User: The target is the pyridoxamine 5'-phosphate oxidase putative domain-containing protein from Pseudomonas alcaligenes.

Target sequence: MDALSLDEELADFISQGALIRLASATATGVPDLCFGLACFVDPARQRLRVAFDERQAGAVLQLAVQGGRAALVFSDPVSHRTVQIKTRDARLGGVAGSELAEIARRVSLANRRLDLIGFGDPFASTLNGYEPERLVFLHCGIHALFDQTPGPNAGKALAGAP

Starting nanobody: QVQLQESGGGLVQAGGSLRLSCAASGRTSTLLVMGWFRQAPGKEREFVAAIFRIGGSTNYADSVKGRFTISRDNAKNTVYLQMNSLKPEDTAVYYCAASDEYYPGAKFEYWGQGTQVTVSS

Folding the sequences together gives this model.
Amino acid sequence: MDALSLDEELADFISQGALIRLASATATGVPDLCFGLACFVDPARQRLRVAFDERQAGAVLQLAVQGGRAALVFSDPVSHRTVQIKTRDARLGGVAGSELAEIARRVSLANRRLDLIGFGDPFASTLNGYEPERLVFLHCGIHALFDQTPGPNAGKALAGAP
Amino acid sequence: QVQLQESGGGLVQAGGSLRLSCAASGRTSTLLVMGWFRQAPGKEREFVAAIFRIGGSTNYADSVKGRFTISRDNAKNTVYLQMNSLKPEDTAVYYCAASDEYYPGAKFEYWGQGTQVTVSS
Repeated sequence: MDALSLDEELADFISQGALIRLASATATGVPDLCFGLACFVDPARQRLRVAFDERQAGAVLQLAVQGGRAALVFSDPVSHRTVQIKTRDARLGGVAGSELAEIARRVSLANRRLDLIGFGDPFASTLNGYEPERLVFLHCGIHALFDQTPGPNAGKALAGAP
Repeated sequence: QVQLQESGGGLVQAGGSLRLSCAASGRTSTLLVMGWFRQAPGKEREFVAAIFRIGGSTNYADSVKGRFTISRDNAKNTVYLQMNSLKPEDTAVYYCAASDEYYPGAKFEYWGQGTQVTVSS
């Protein structure tokens, strides 16, 4: 079965400074949530690599990989635009030293969006703080897409099976 | 690339203890899992123990639970296997292994040369 692809505009939205949350649940359905730092989209726009600080995110990351099911939520704090991506194939990969500069640049984009609404430093850098040596990627494909922007379209499926 | 070097093997009497070490070098920042396998003469290589960098989760083969303990020194990129209450059946070449991926069923990508452990009765 072929993986779903993001259109270019959506790929740019999630990769260029969106705030990122990851949710997953235990086998008994107890949910847990953590924050992501930066999202990278492959050239075919079918696969994501999302950076996390393992200290903050480790428990949720382990749940996602063990169950394979997770939800990523991307939002703009200024416009409140929100997109949810569900996945069934989560796995973890390491972060190379050569990737650190671009992760930092994308985190700074998110921090600048927070600054625009009055949540600049030190709040933004505390919220999105990380240690480079604790970074890990969540790798995943796209099982389903949803618009979760507050308003009449909240919960609307954009692609894939619910 | 990543290179793995085992040390600490040797000859020990049944009931004794040994501590194996495995040092990782090279591009180690991507390593998420390190662990140990063993291969006795004429047998297939079998899993012994692994430790996951995130959260320090460990996993053990049933045959070694309660006797072996895996641990990691994150600053040195080194894992240890403390082997207690050794039995002649533990005699094998012990291999260090590592992976930069983590998911159920993931294969280990990097392997050491092995260190011999011999347990005499």

Advisor: All structures and binding outcomes here are computed, not measured.

User: In the first round, the nanobody gets alanine in place of Ser57, proline in place of Asp100 and phenylalanine in place of Tyr102. Does this disrupt association?

Advisor: Yes, predicted association is severely disrupted. Originally, Ser57 in CDR2 grazes target Gln62, while Asp100 and Tyr102 in CDR3 form backbone hydrogen bonds with target Gly94 and Leu92, respectively. The variant cannot be placed reliably. Proline lacks a backbone NH, which might matter, but this round isolates no mutation.

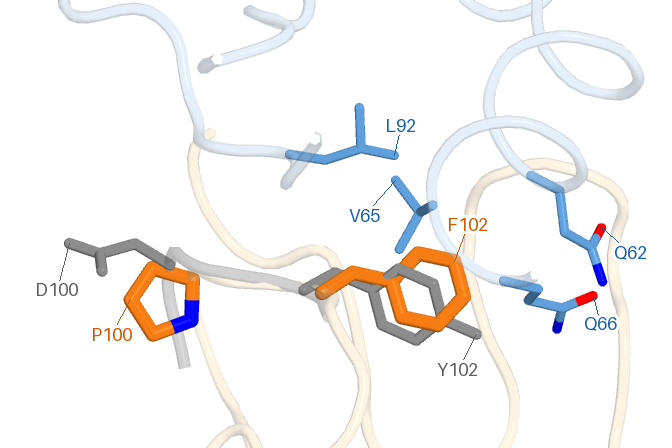
Binder Phe102 and Pro100 near target Val65 and Leu92, with old side chains gray, new ones orange and target residues blue. Throughout, dashed lines are the polar contacts of just the one model drawn; the description keeps to bonds found in a majority of the models.

User: Categorise glycine in place of Ser29, methionine in place of Leu32 and phenylalanine in place of Tyr103: affinity-enhancing, affinity-reducing or affinity-neutral.

Advisor: Affinity-reducing, as modelled. In the baseline's CDR1, Ser29 skims the target and Leu32 nestles against target Leu92, Gly93, Gly94 and Val136. In CDR3, Tyr103 rests on target Arg91. The variant's pose is uncertain, and the effects cannot be separated.

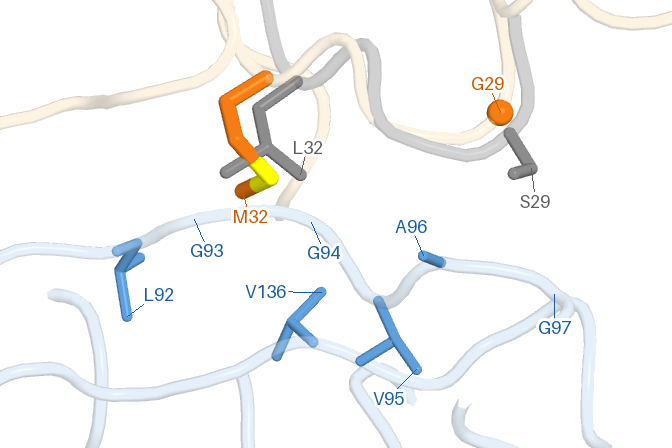
Binder Met32 and Gly29 near target Leu92, Gly94 and Ala96.

User: Classify binding with only phenylalanine in place of Tyr102 as increased, decreased or unchanged.

Advisor: Sharply decreased, in the prediction. Tyr102 lies against target Val65 and Leu92, and removing its hydroxyl leaves no dependable pose. Its hydrogen bond uses the backbone, so the contacts do not explain the loss.

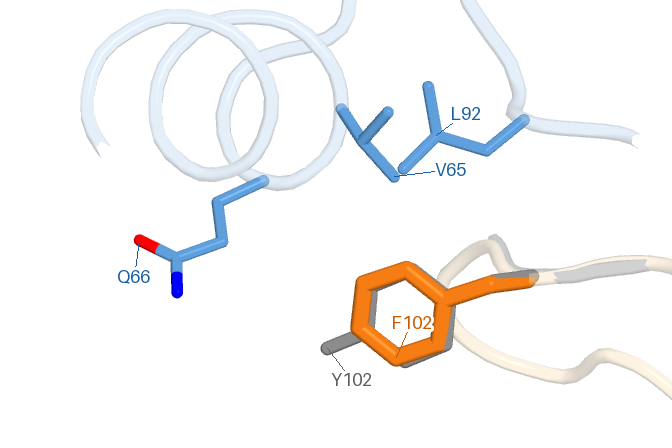
Phenylalanine in place of Tyr102, near target Val65, Gln66 and Leu92.

User: Is the variant with threonine in place of Ile54 the better binder?

Advisor: No, predicted far worse, with no convincing pose. Ile54 in CDR2 fits against target Glu54, Gly58 and Val136, and its backbone bonds to target Gln62. Smaller, polar threonine probably fills that space poorly.

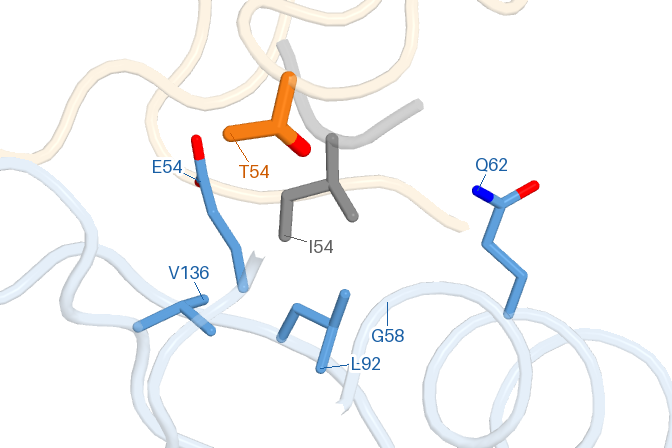
Binder Thr54, overlaid on the earlier pose, near target Glu54, Gly58 and Val136.

User: With alanine in place of Pro104, does binding go down?

Advisor: Yes, predicted binding drops steeply. Pro104 in CDR3 touches target Val65, whereas the variant has no clear placement. The proline ring may both supply packing and hold the loop in shape.

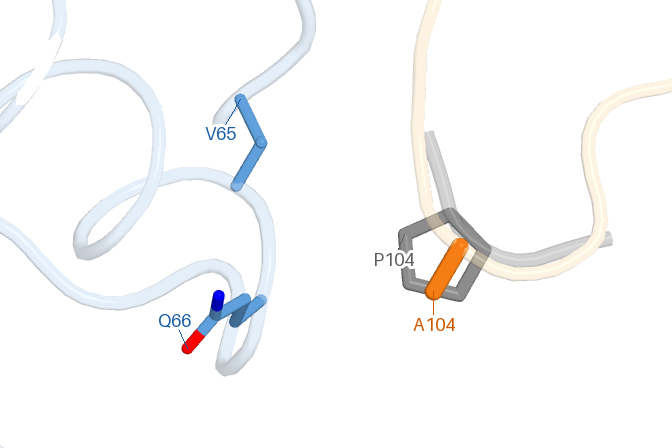
Alanine in place of Pro104, near target Val65 and Gln66.

User: Do histidine in place of Arg53 and leucines in place of Ile54 and Gly55 disrupt association?

Advisor: Yes, modelled association is badly disrupted. In the baseline's CDR2, Arg53 forms a salt bridge with target Glu54 and bonds to the backbone of target Leu135, Ile54 supplies packing, and Gly55 brushes target Gln62. No trustworthy pose emerges, and no single mutation can be blamed.

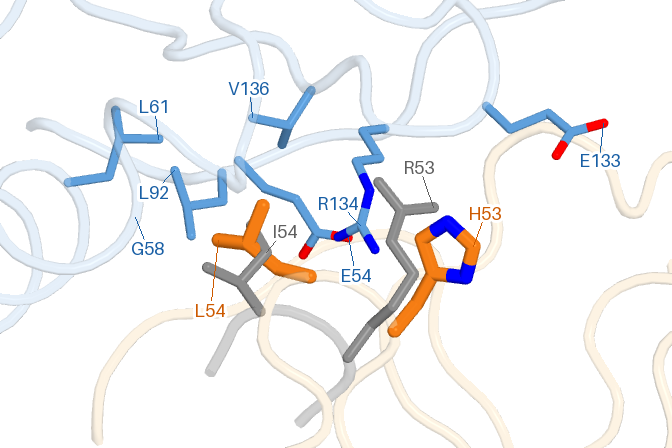
Binder Leu54 and His53 near target Glu54, Gly58 and Val136.

User: How would you categorise the affinity effect of leucine in place of Val33?

Advisor: Affinity-enhancing, by prediction, and this becomes the baseline. Neither residue at this CDR1 position steadily touches the target, so contacts offer no explanation. Leucine might support the neighbouring loops from within.

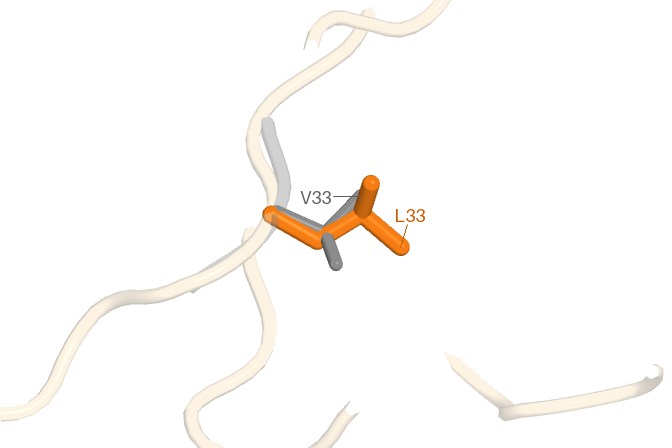
Leucine in place of Val33, with no target residue near enough to draw.

User: Classify the effect of arginine in place of Ser29 on binding.

Advisor: Predicted binding is increased, and Arg29 joins Leu33 in the baseline. Serine hydrogen-bonds to the backbone of target Val95. Arginine instead lies along target Val95 and Ala96 and bonds to the backbone of target Pro132. Its length plausibly allows both packing and a more distant hydrogen bond.

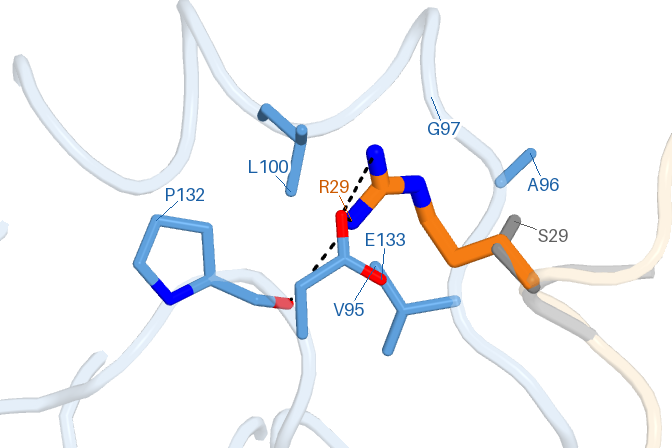
Arginine in place of Ser29, near target Val95, Ala96 and Pro132.

User: Does glutamate in place of Ser57 make a better binder?

Advisor: No, predicted comparable, so serine stays. Glutamate rests against target Gln62, which serine only grazes, but the added contact brings no evident benefit.

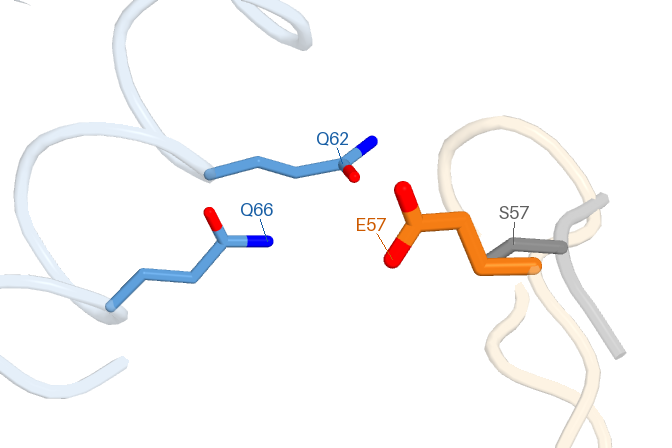
Glutamate in place of Ser57, near target Gln62 and Gln66.

User: With tyrosine in place of Arg53, does binding go down?

Advisor: No, it stays level in the prediction, and arginine is kept. Tyrosine gives up the salt bridge but packs against target Glu54 and Arg134 and bonds to the target backbone at Glu133, Arg134 and Leu135, which may compensate. Meanwhile, binder Arg29 switches its bond from target Pro132 to Gly94 and approaches the like-charged target Arg49, and binder Ile54 loses its bond to target Gln62.

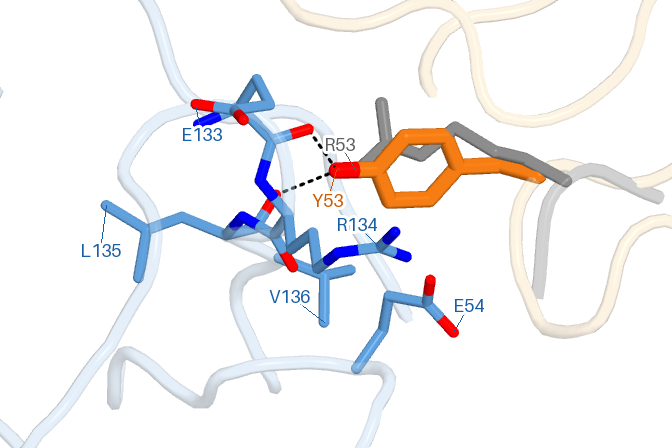
Tyrosine in place of Arg53, near target Glu54, Glu133, Arg134 and Leu135.

User: Does serine in place of Arg53 disrupt association?

Advisor: Yes, predicted association weakens. Serine hardly reaches target Glu54, losing both the salt bridge and the bond to target Leu135. Binder Arg29 shifts as it does with tyrosine, which suggests that the difference lies in position 53 needing enough reach to pack and hydrogen-bond.

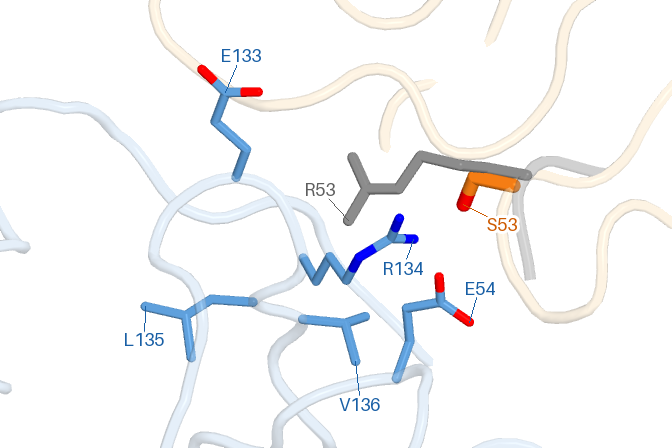
Serine in place of Arg53, near target Glu54 and Leu135.

User: Categorise tryptophan in place of Tyr103 by its effect on affinity.

Advisor: Affinity-neutral, as computed, so tyrosine remains. Both lean on target Arg91, and the larger ring system apparently adds little.

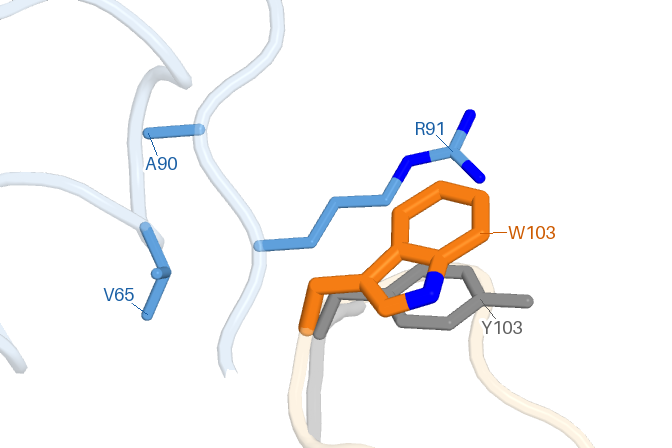
Tryptophan in place of Tyr103, near target Ala90 and Arg91.

User: Classify the effect of glutamate in place of Leu32 on binding.

Advisor: Greatly decreased, according to the prediction, with no reliable pose. Leucine covers the nonpolar patch around target Leu92 and Val136, where burying a negative charge is probably costly.

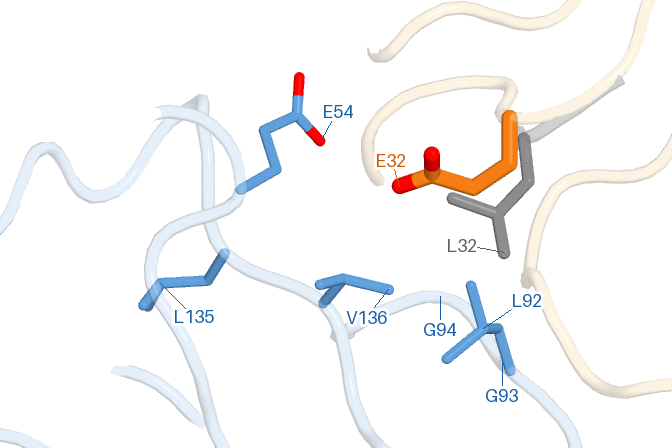
Binder Glu32, overlaid on the earlier pose, near target Leu92, Gly93 and Val136.

User: Do arginine in place of Gly55, valine in place of Ala106 and tyrosine in place of Phe108 make a better binder?

Advisor: Yes, predicted better, and all three enter the baseline. Where glycine only brushes target Gln62, Arg55 hydrogen-bonds to it and lies against the target helix at Gly58 and Ala59. Target Gln62 also gains a bond with binder Ser57 and loses the one with the binder's Ile54 backbone. CDR3 positions 106 and 108 make no steady target contact before or after. Arg55 is thus a plausible contributor, but its share is not isolated.

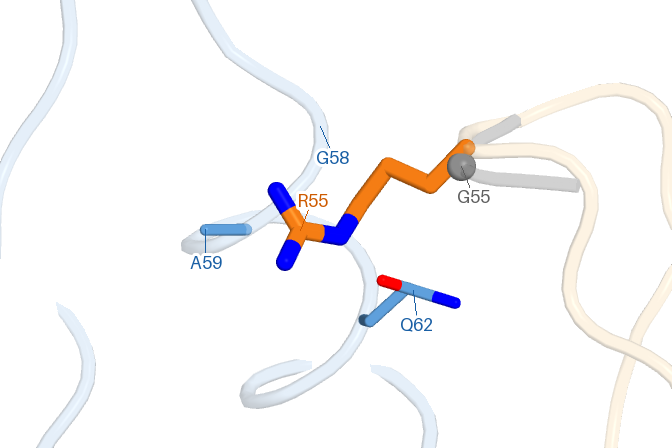
Arginine in place of Gly55, near target Gly58, Ala59 and Gln62.

User: With lysine in place of Arg29, does binding go down?

Advisor: Yes, predicted binding goes down, so arginine stays. Lysine touches target Gly94 and Ala96 but lacks the bond to target Pro132. Binder Thr30 gains bonds to target Val95, binder Arg53 trades target Leu135 for Glu133, and binder Ser57 loses its bond to target Gln62. Positive charge alone seems insufficient here.

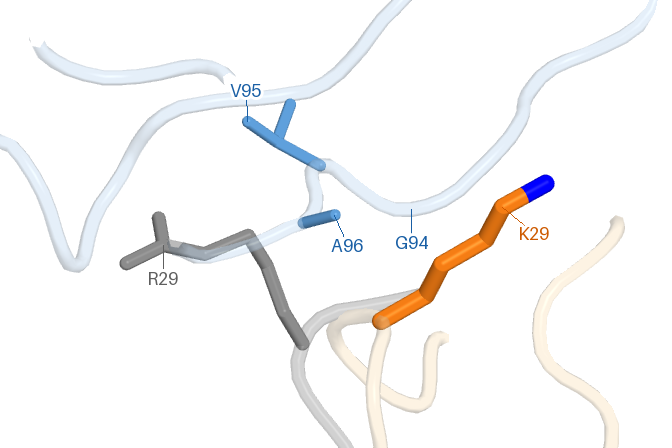
Binder Lys29 near target Gly94 and Ala96, with the old binder overlaid on the new pose.

User: Does phenylalanine in place of Arg55 disrupt association?

Advisor: Yes, predicted association suffers greatly, and the baseline stands. Phenylalanine meets target Glu54 instead of Gly58, Ala59 and Gln62. Binder Arg53 loses its salt bridge and its bond to target Leu135, and binder Phe52 leaves target Gln62, although binder Pro104 gains contact with target Gln66. The rigid ring may unsettle the polar contacts of CDR2.

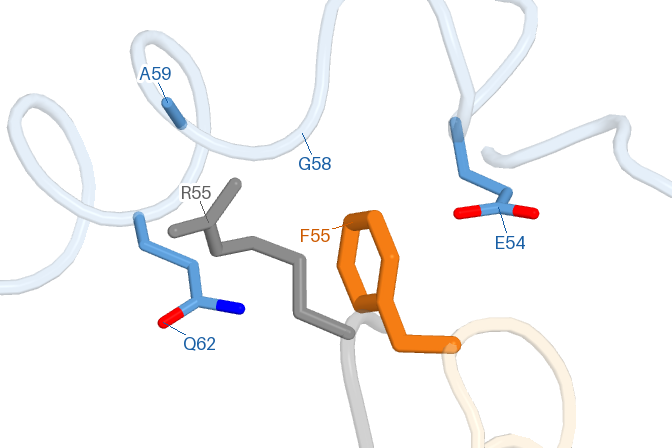
Phenylalanine in place of Arg55, near target Glu54, Gly58 and Gln62.

User: Which design is best overall, and what does this target want?

Advisor: The design carrying Arg29, Leu33, Arg55, Val106 and Tyr108 is predicted to bind far better than the start, with a confidently modelled interface.

Its sequence: QVQLQESGGGLVQAGGSLRLSCAASGRTRTLLLMGWFRQAPGKEREFVAAIFRIRGSTNYADSVKGRFTISRDNAKNTVYLQMNSLKPEDTAVYYCAASDEYYPGVKYEYWGQGTQVTVSS

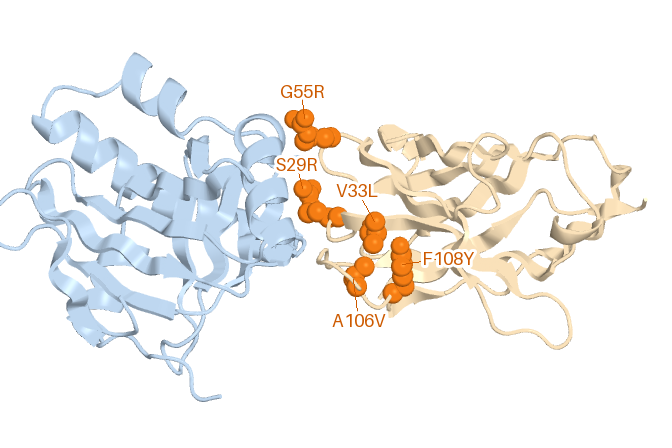
The whole complex, with the target pale blue, the binder pale orange and changed side chains as orange spheres.

The predictions favor nonpolar binder residues, Leu32 and Ile54, around target Val136, flanked by long hydrogen-bonding side chains: Arg29 toward target Pro132, arginine or tyrosine at 53 toward target Glu54 and Leu135, and Arg55 toward target Gln62. Leucine is preferred at 33 despite making no steady contact. In CDR3, they favor keeping Tyr102, Pro104 and the backbone bonds to target Leu92 and Gly94, with tyrosine or tryptophan at 103.

In the binder, they argue against lysine at 29, negative charge at 32, small polar residues at 53 or 54, phenylalanine at 55 or 102, and alanine at 104.